Q: The target is an LTXXQ motif family protein from Dysgonomonas.

Target sequence: MSNSKFKYTLLTLLLLLSCNIQLLAQKNAFDINDFKKKKAEFIIKKTGLTDAEAKAFIPITNELMDKRFEINREVRKNVRELRKKNNKTEADYERLINESTEAKLKEAQLNKEYLVKFKKVLSAEKIYKYLQAEEDFMKQTLSNRHGRK

Starting binder: NFDDELTSNKEQDLVIPMQAEADMKYLRKLIKQLIAQIPESIYLIKYIKENPDELSGEQIILLISIHIISLTMIIKMVIAQIIEIKKRKEEQ

Folding the sequences together gives this model.
């Protein structure tokens, strides 16, 4: 009887420790790769890419996404304290405007560069459908977040 | 706010909140696991106190050691997640 209580107590404590280990193994902050996978699945479904086209194209658009994130991260870093400042000077306003304008220019140049890469693996018709699908994904994903309970 | 809109893009407007949601979801799981260990702490104390002749010193040490390891581990995991959330906010 006492061995039974000890045994069940020991097993319960080992189960709690095992659950801790499982939670540690399940540690996933937001995985940008999961976001990329969901975006890629949506794009493929909406554009009708073949398996061969998807294997060639999706890595290229993922690379473009990474570079867009980096441009935005750098802009936010450069203006982080300035955005929160209550009594901005004229120089502060000029820097905000210049950083935003330069980031938009860099993004446009990046988009033009990647259009050349897209043309190597997709027809213009499929590139156009991809651009539509990308906009639809962003709209749908944003709408789903606002509509969630 | 226009200051935020001036220096952001559409992809970051989606990614930043999604990261925050995932961080909080994991933190809530860790807190639930920490809370689940409290009744077991209470039970263990009672079991040891109410059964002095049924448990050897080796058995008591084993039970307490496993529980202390488990409790320390989950507390450290919660603290680490809170620190990570704060660090990520500072990088935004």
């Amino acid at each position: 009887m006492s061995n039974s209580k000890f045994k069940y107590t020991l097993l319960t404590l080992l189960l709690l420790l095992s659950c801790n280990i499982q939670l540690l193994a399940q540690k996933n902050a937001f995985d940008i790769n999961d976001f990329k996978k969901k975006k890629a699945e949506f794009i493929i479904k909406k554009t009708g890419l073949t398996d061969a086209e998807a294997k060639a194209f999706i890595p290229i658009t993922n690379e473009l996404m990474d570079k867009r994130f980096e441009i935005n991260r750098e802009v936010r870093k450069n203006v982080r304290e300035l955005r929160k400042k209550n009594n901005k000077t004229e120089a502060d306003y000029e820097r905000l405007i210049n950083e935003s304008t330069e980031a938009k220019l860099k993004e446009a140049q990046l988009n033009k560069e990647y259009l050349v890469k897209f043309k190597k693996v997709l027809s213009a018709e499929k590139i156009y459908k991809y651009l539509q699908a990308e906009e639809d994904f962003m709209k749908q994903t944003l709408s789903n977040r606002h509509g969630r309970k | 706010n226009f200051d935020d809109e001036l220096t952001s893009n559409k992809e970051q407007d989606l990614v930043i909140p999604m990261q925050a949601e995932a961080d909080m979801k994991y933190l809530r799981k860790l807190i639930k696991q920490l809370i689940a260990q409290i009744p077991e702490s209470i039970y263990l104390i009672k079991y040891i106190k109410e059964n002095p002749d049924e448990l050897s010193g080796e058995q008591i040490i084993l039970l307490i050691s496993i529980h202390i390891i488990s409790l320390t581990m989950i507390i450290k995991m919660v603290i680490a997640q809170i620190i990570e959330i704060k660090k990520r906010k500072e990088e935004q």

A: All structures and binding outcomes here are predictions from modeled complexes, not measurements.

Q: How do E to Y at position 21 and L to Y at position 62 change the binder's hold on the target?

A: They leave predicted binding as is. In binder helix 2, Y21 gives up glutamate's salt bridge to target R145, while in helix 3, Y62 rests against target L10 as leucine does. The bridge appears dispensable here. The starting design remains the template, the best so far.

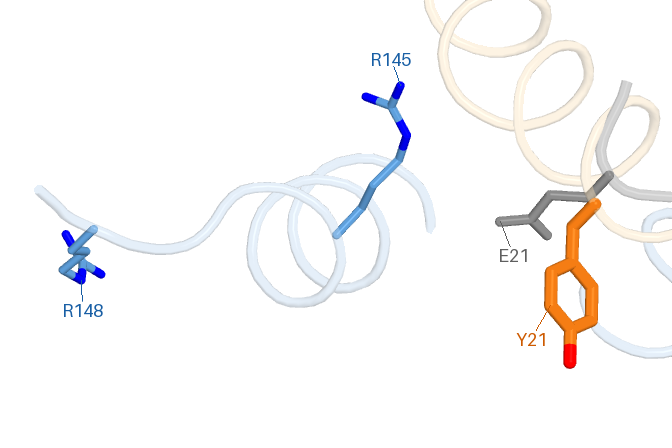
E to Y at position 21 near target R145 and R148, with the old side chain gray, the new one orange and target residues blue. Each close-up shows one of several predicted models, with close polar atoms joined by dashes; the text goes by what most predictions agree on, which may be fewer bonds.

Q: Would skipping D to Q at position 4 with L to F at position 55 mean missing a better binder?

A: No, it is predicted to bind about the same. In binder helix 1, neutral Q4 still touches target R83 but cannot form aspartate's salt bridge. The binder's loop residue 55 meets target F6 whether aliphatic or aromatic.

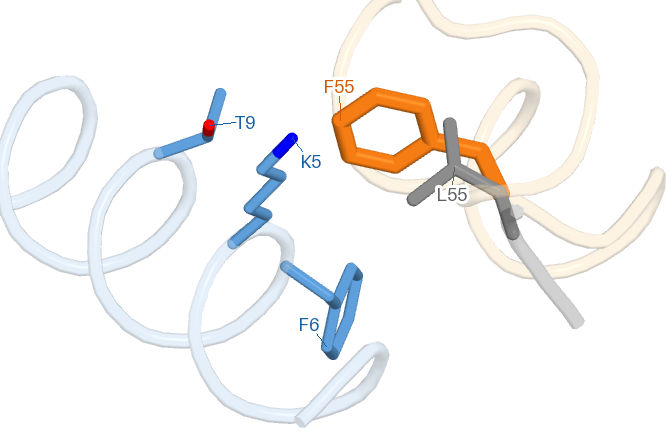
L to F at position 55, beside target K5, F6 and T9.

Q: Briefly: Q to W at position 33, I to L at position 74, and binding?

A: No predicted effect. In binder helix 2, W33 keeps a hydrogen bond to target N20 and spreads over L16, C19 and L23, but loses glutamine's bond to the L16 backbone. In helix 3, binder L74 only grazes target N20, which isoleucine rests against.

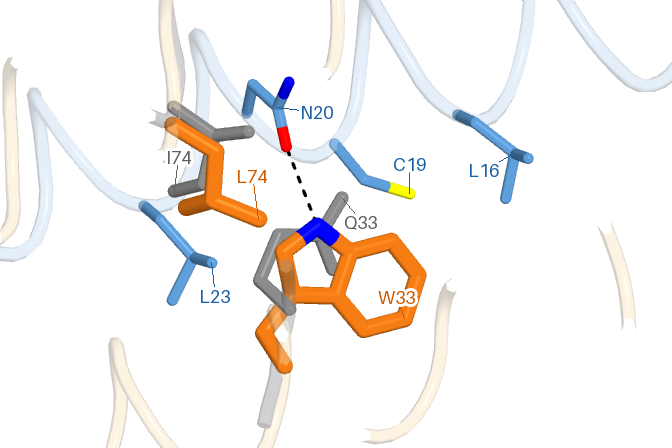
Q to W at position 33 and I to L at position 74, with target L16, C19, N20 and L23.

Q: What do K to Q at position 10 and Q to A at position 37 do to binding?

A: Modeled binding stays level. Binder helix 2 loses the salt bridge from K10 to target E135, and the small A37 cannot replace glutamine's hydrogen bond to target N20 or its packing against L16. None of these seems essential.

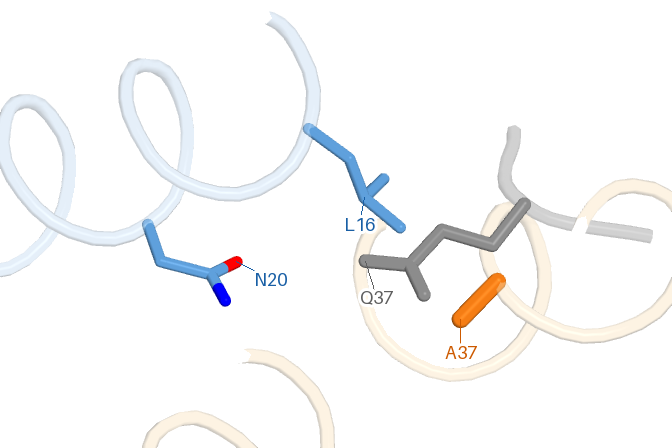
Q to A at position 37, near target L16 and N20.

Q: If I pass over Q to T at position 37 with E to K at position 84, do I miss a better binder?

A: No, expected binding is similar. Threonine, like alanine, lacks the bond to target N20 and hardly reaches L16. The charge reversal in binder helix 3 removes a salt bridge to target K27, leaving only glancing contact with K27 and N28.

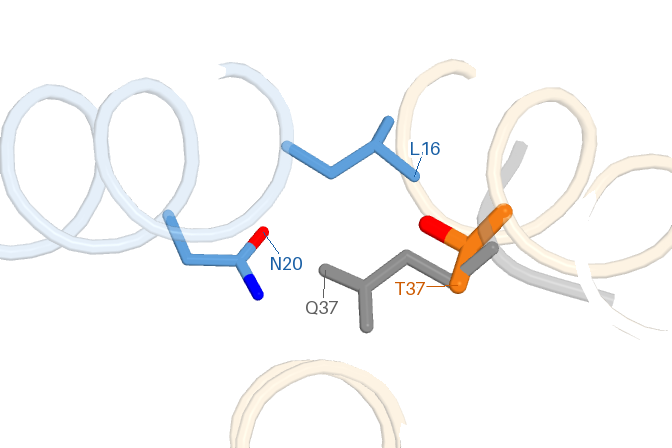
Q to T at position 37, near target L16 and N20.

Q: In short, A to L at position 36 and binding?

A: No computed effect. Neither side chain at this helix 2 position makes steady contact with the target, so the extra hydrophobic surface probably has nothing there to cover.

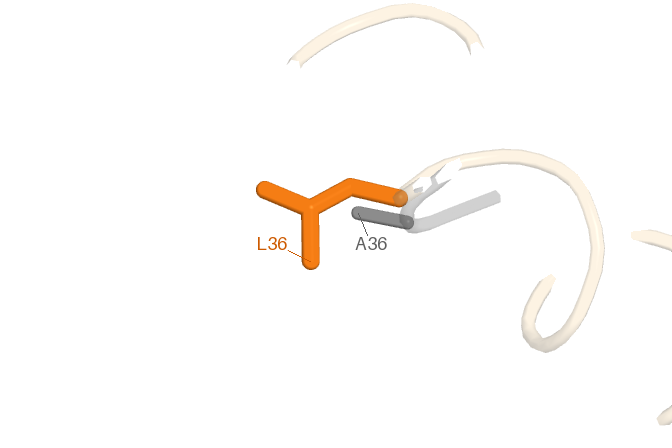
A to L at position 36, with no target residue close enough to show.

Q: Explain how Q to Y at position 92 changes binding.

A: It leaves predicted binding where it is. Glutamine at the binder's tail only brushes target R76 and R80. Tyrosine makes backbone hydrogen bonds with both and lies against target F69. However, binder E11 loses its own contact with F69, which may offset the gain.

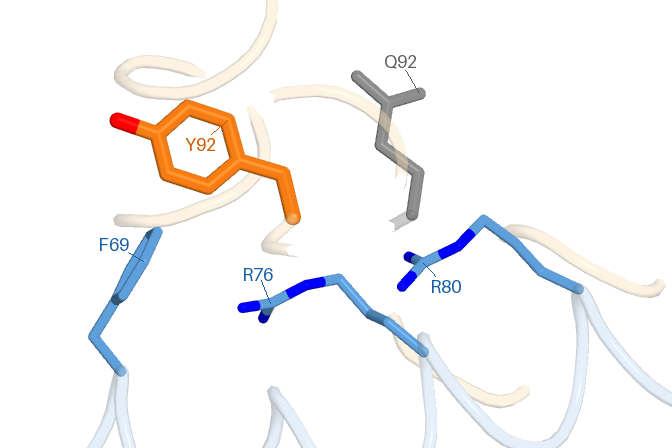
Q to Y at position 92, with target F69, R76 and R80.

Q: Would dropping E to D at position 40 from the panel cost me a better binder?

A: No, it should bind about the same, by prediction. The shorter acid in binder helix 2 keeps contact with target L16 but no longer reaches T12, suggesting that this touch contributes little.

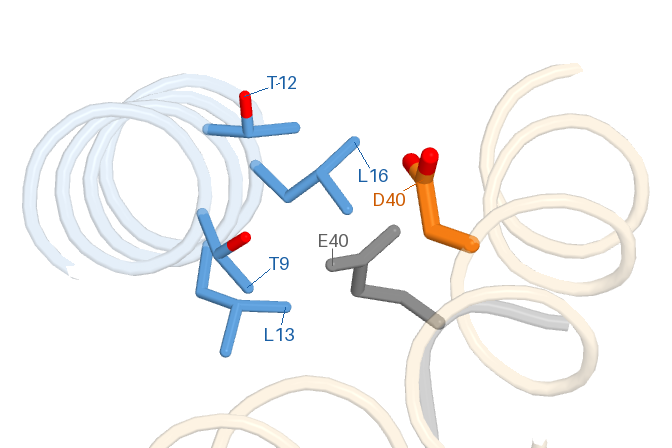
E to D at position 40, facing target T9, T12, L13 and L16.

Q: Briefly: I to F at position 74 and binding?

A: It impairs predicted binding, so the template keeps isoleucine. Both side chains contact target N20 from helix 3. With phenylalanine, though, binder Q33 loses its hydrogen bonds to target N20 and the L16 backbone, and binder Q37 comes off L16. The bulky ring may crowd this junction of helices, where the variant containing leucine is tolerated.

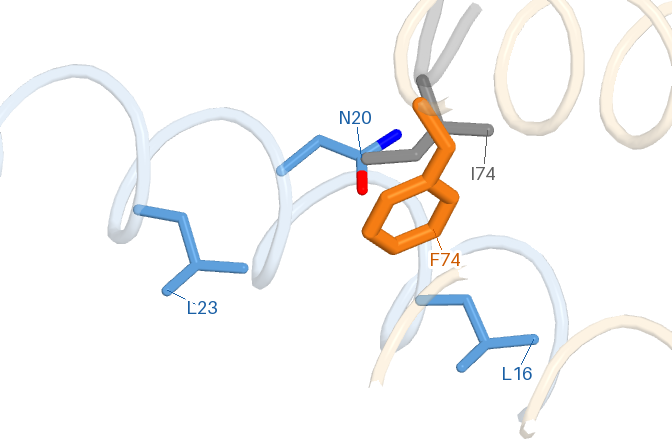
I to F at position 74, among target L16, N20 and L23.

Q: How does binding respond to T to W at position 7 and Y to W at position 26?

A: It holds steady in the model. Binder W7, in helix 1, keeps target V75 and V79 and adds R83, L96, E99 and S100, but loses a backbone hydrogen bond with N72. Binder W26, in helix 2, adds target Q26 and N28 but loses tyrosine's bond to the L23 backbone. Broader packing may merely balance the lost bonds.

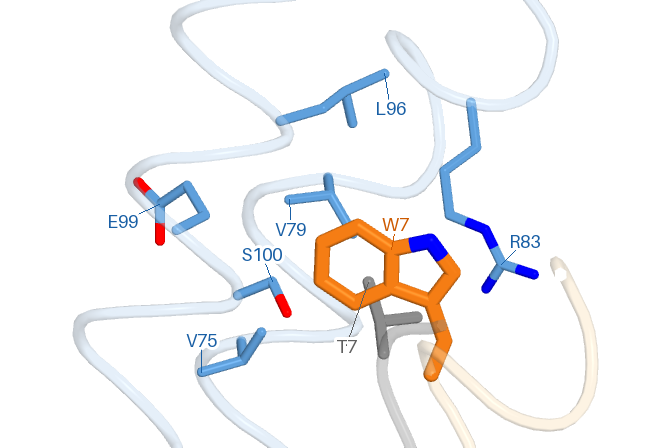
T to W at position 7, with target V75, V79, R83, L96, E99 and S100.

Q: Would skipping P to R at position 17 mean missing a better binder?

A: Yes, keep it; it is predicted to bind far better and becomes the template. Direct contacts don't explain this: proline hardly touches target R145, and arginine puts a like charge near it. Proline lacks the backbone NH that helices use for hydrogen bonding, so removing it plausibly steadies binder helix 2. Helix 1 contacts also shift, with binder D3 replacing D4 in the salt bridge to target R83 and binder T7 trading target V75 for R76.

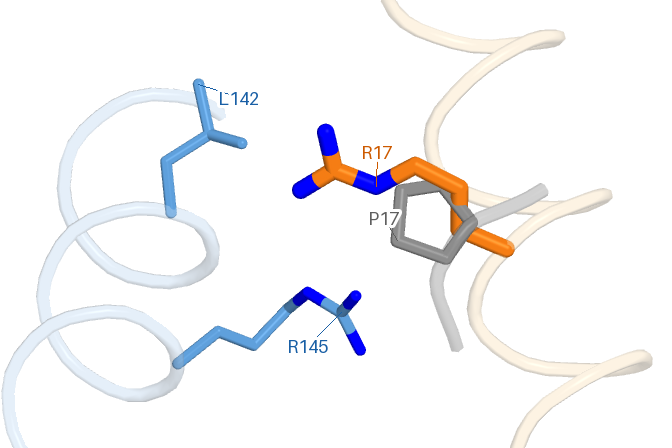
P to R at position 17, near target L142 and R145.

Q: In brief, I to L at position 66, E to G at position 84, and binding?

A: No predicted change from the new template. In binder helix 3, leucine covers target L13 and L14 just as isoleucine does. Glycine removes the salt bridge to target K27, which again looks expendable.

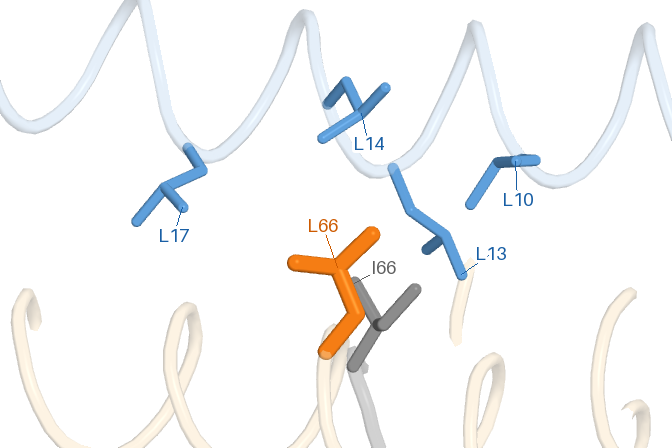
I to L at position 66, facing target L10, L13, L14 and L17.

Q: Explain how E to D at position 5 changes binding.

A: It leaves computed binding as is. Glutamate in binder helix 1 only skims target K104, and the shorter aspartate has no steady partner. The bridge to target R83 returns from binder D3 to D4, so either acid seems to serve.

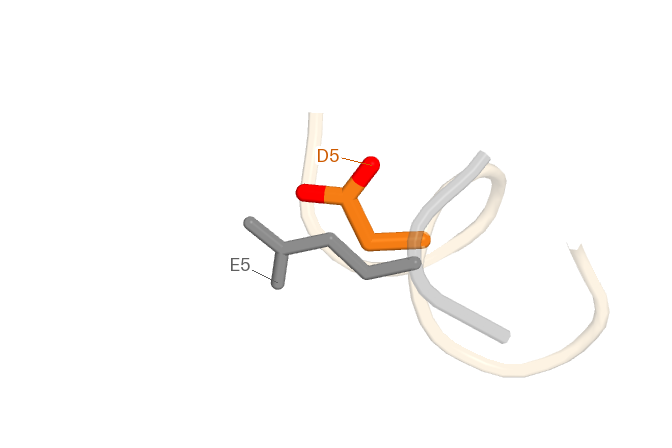
E to D at position 5, with no target residue close enough to show.

Q: If I leave out S to E at position 8 with R to K at position 17, do I lose a better binder?

A: No, predicted binding is about equal. The binder's loop serine hydrogen bonds to target N72 and E107 and touches K104, whereas glutamate merely brushes N72. Lysine keeps a positive charge near target R145. Arginine itself thus seems unnecessary, which fits the idea that removing proline is what matters.

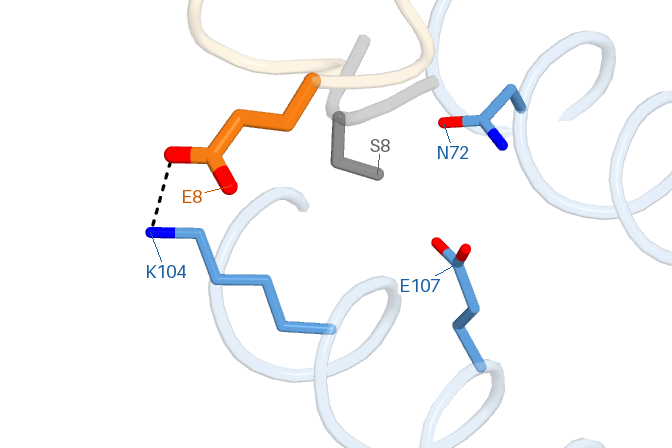
S to E at position 8, with target N72, K104 and E107.

Q: Briefly: I to L at position 74, on its own, and binding?

A: No modeled effect. Leucine sits against target N20 like isoleucine, although binder Q33 loses its bond to the target's L16 backbone. Unlike phenylalanine, it spares the bond from Q33 to N20, perhaps because it adds no bulk.

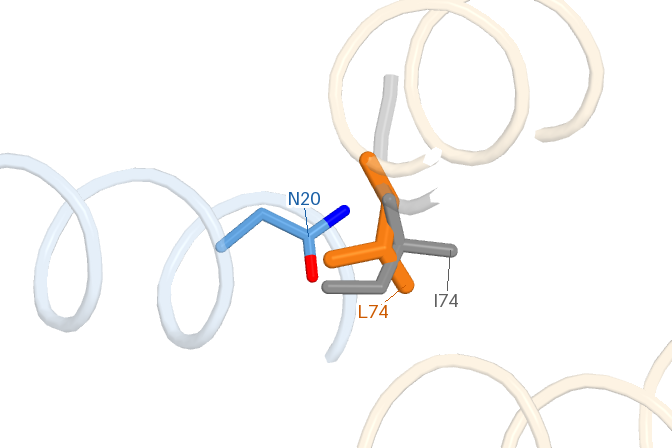
I to L at position 74, beside target N20.

Q: How do Q to Y at position 12 and E to R at position 91 change binding?

A: They boost predicted binding, and this variant becomes the template. In binder helix 2, glutamine hydrogen bonds to target R76 and the F69 backbone, while tyrosine lies against F69, N72 and R73. A flat ring may suit that mix of aromatic and polar side chains. In helix 3, binder residue 91 scarcely touches target R73 before or after. The contacts change more at position 12, but neither substitution is tried alone, so the credit belongs to the pair.

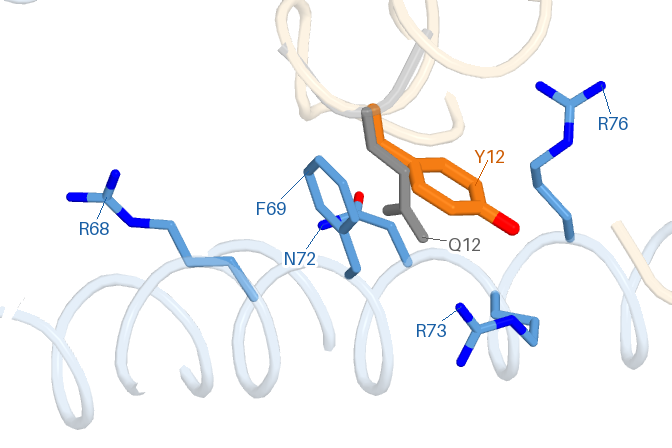
Q to Y at position 12, among target R68, F69, N72, R73 and R76.

Q: Would omitting Q to Y at position 19 with M to T at position 77 mean missing a better binder?

A: No, it is expected to bind much like the template. Binder residue 19, in helix 2, meets target F30 either way. In helix 3, the shorter threonine keeps target L24 but loses methionine's reach to L23. Binder M73 gains contact with target L17, possibly compensating.

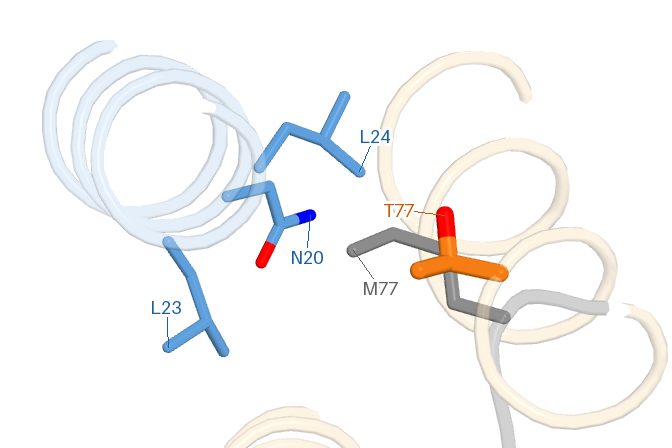
M to T at position 77, near target N20, L23 and L24.

Q: In short, L to F at position 6, E to Y at position 84, and binding?

A: No predicted effect. In binder helix 1, phenylalanine keeps the packing and backbone hydrogen bond with target S100 and also reaches I97, without evident benefit. Binder E84 has no steady target contact in this template, and tyrosine finds none either.

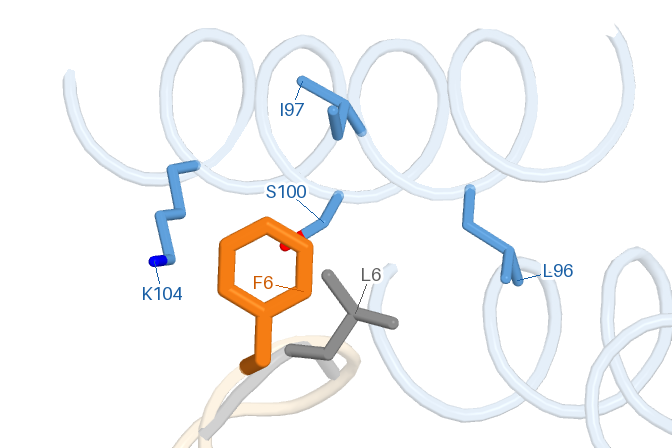
L to F at position 6, with target L96, I97, S100 and K104.

Q: Which design is best overall?

A: The one carrying P to R at position 17, Q to Y at position 12 and E to R at position 91. It is predicted to bind far better than the start, and its interface is modeled with confidence.

Final binder: NFDDELTSNKEYDLVIRMQAEADMKYLRKLIKQLIAQIPESIYLIKYIKENPDELSGEQIILLISIHIISLTMIIKMVIAQIIEIKKRKERQ

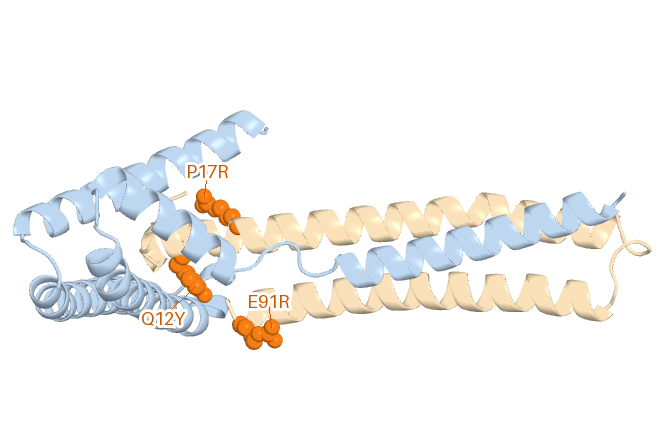
The whole final complex, with the target pale blue, the binder pale orange and side chains that differ from the start as orange spheres.

Q: What does this target want from a binder?

A: The predictions favor a long, largely hydrophobic face. Binder Y47, L63, I66, M73 and M77 follow the target's leucine-rich helix from F6 to L24, while binder V15 and M18 meet target F30 and F35, and binder L14 covers target M138. Polar contacts accompany these: binder Q33 and S70 with target N20, and binder D4, E11 and D13 with target R83, K39 and R76, respectively. Most of these positions are never varied, so their importance is inferred from contacts.

The clearest preference is for replacing proline at binder position 17, with arginine or apparently lysine. Tyrosine at 12 paired with arginine at 91 is also favored. Position 74 suits isoleucine or leucine, and phenylalanine is best avoided there. The salt bridges from positions 10, 21 and 84 look optional, and variants with larger rings at 6, 7, 26 or 33 touch more of the target without improving predicted binding.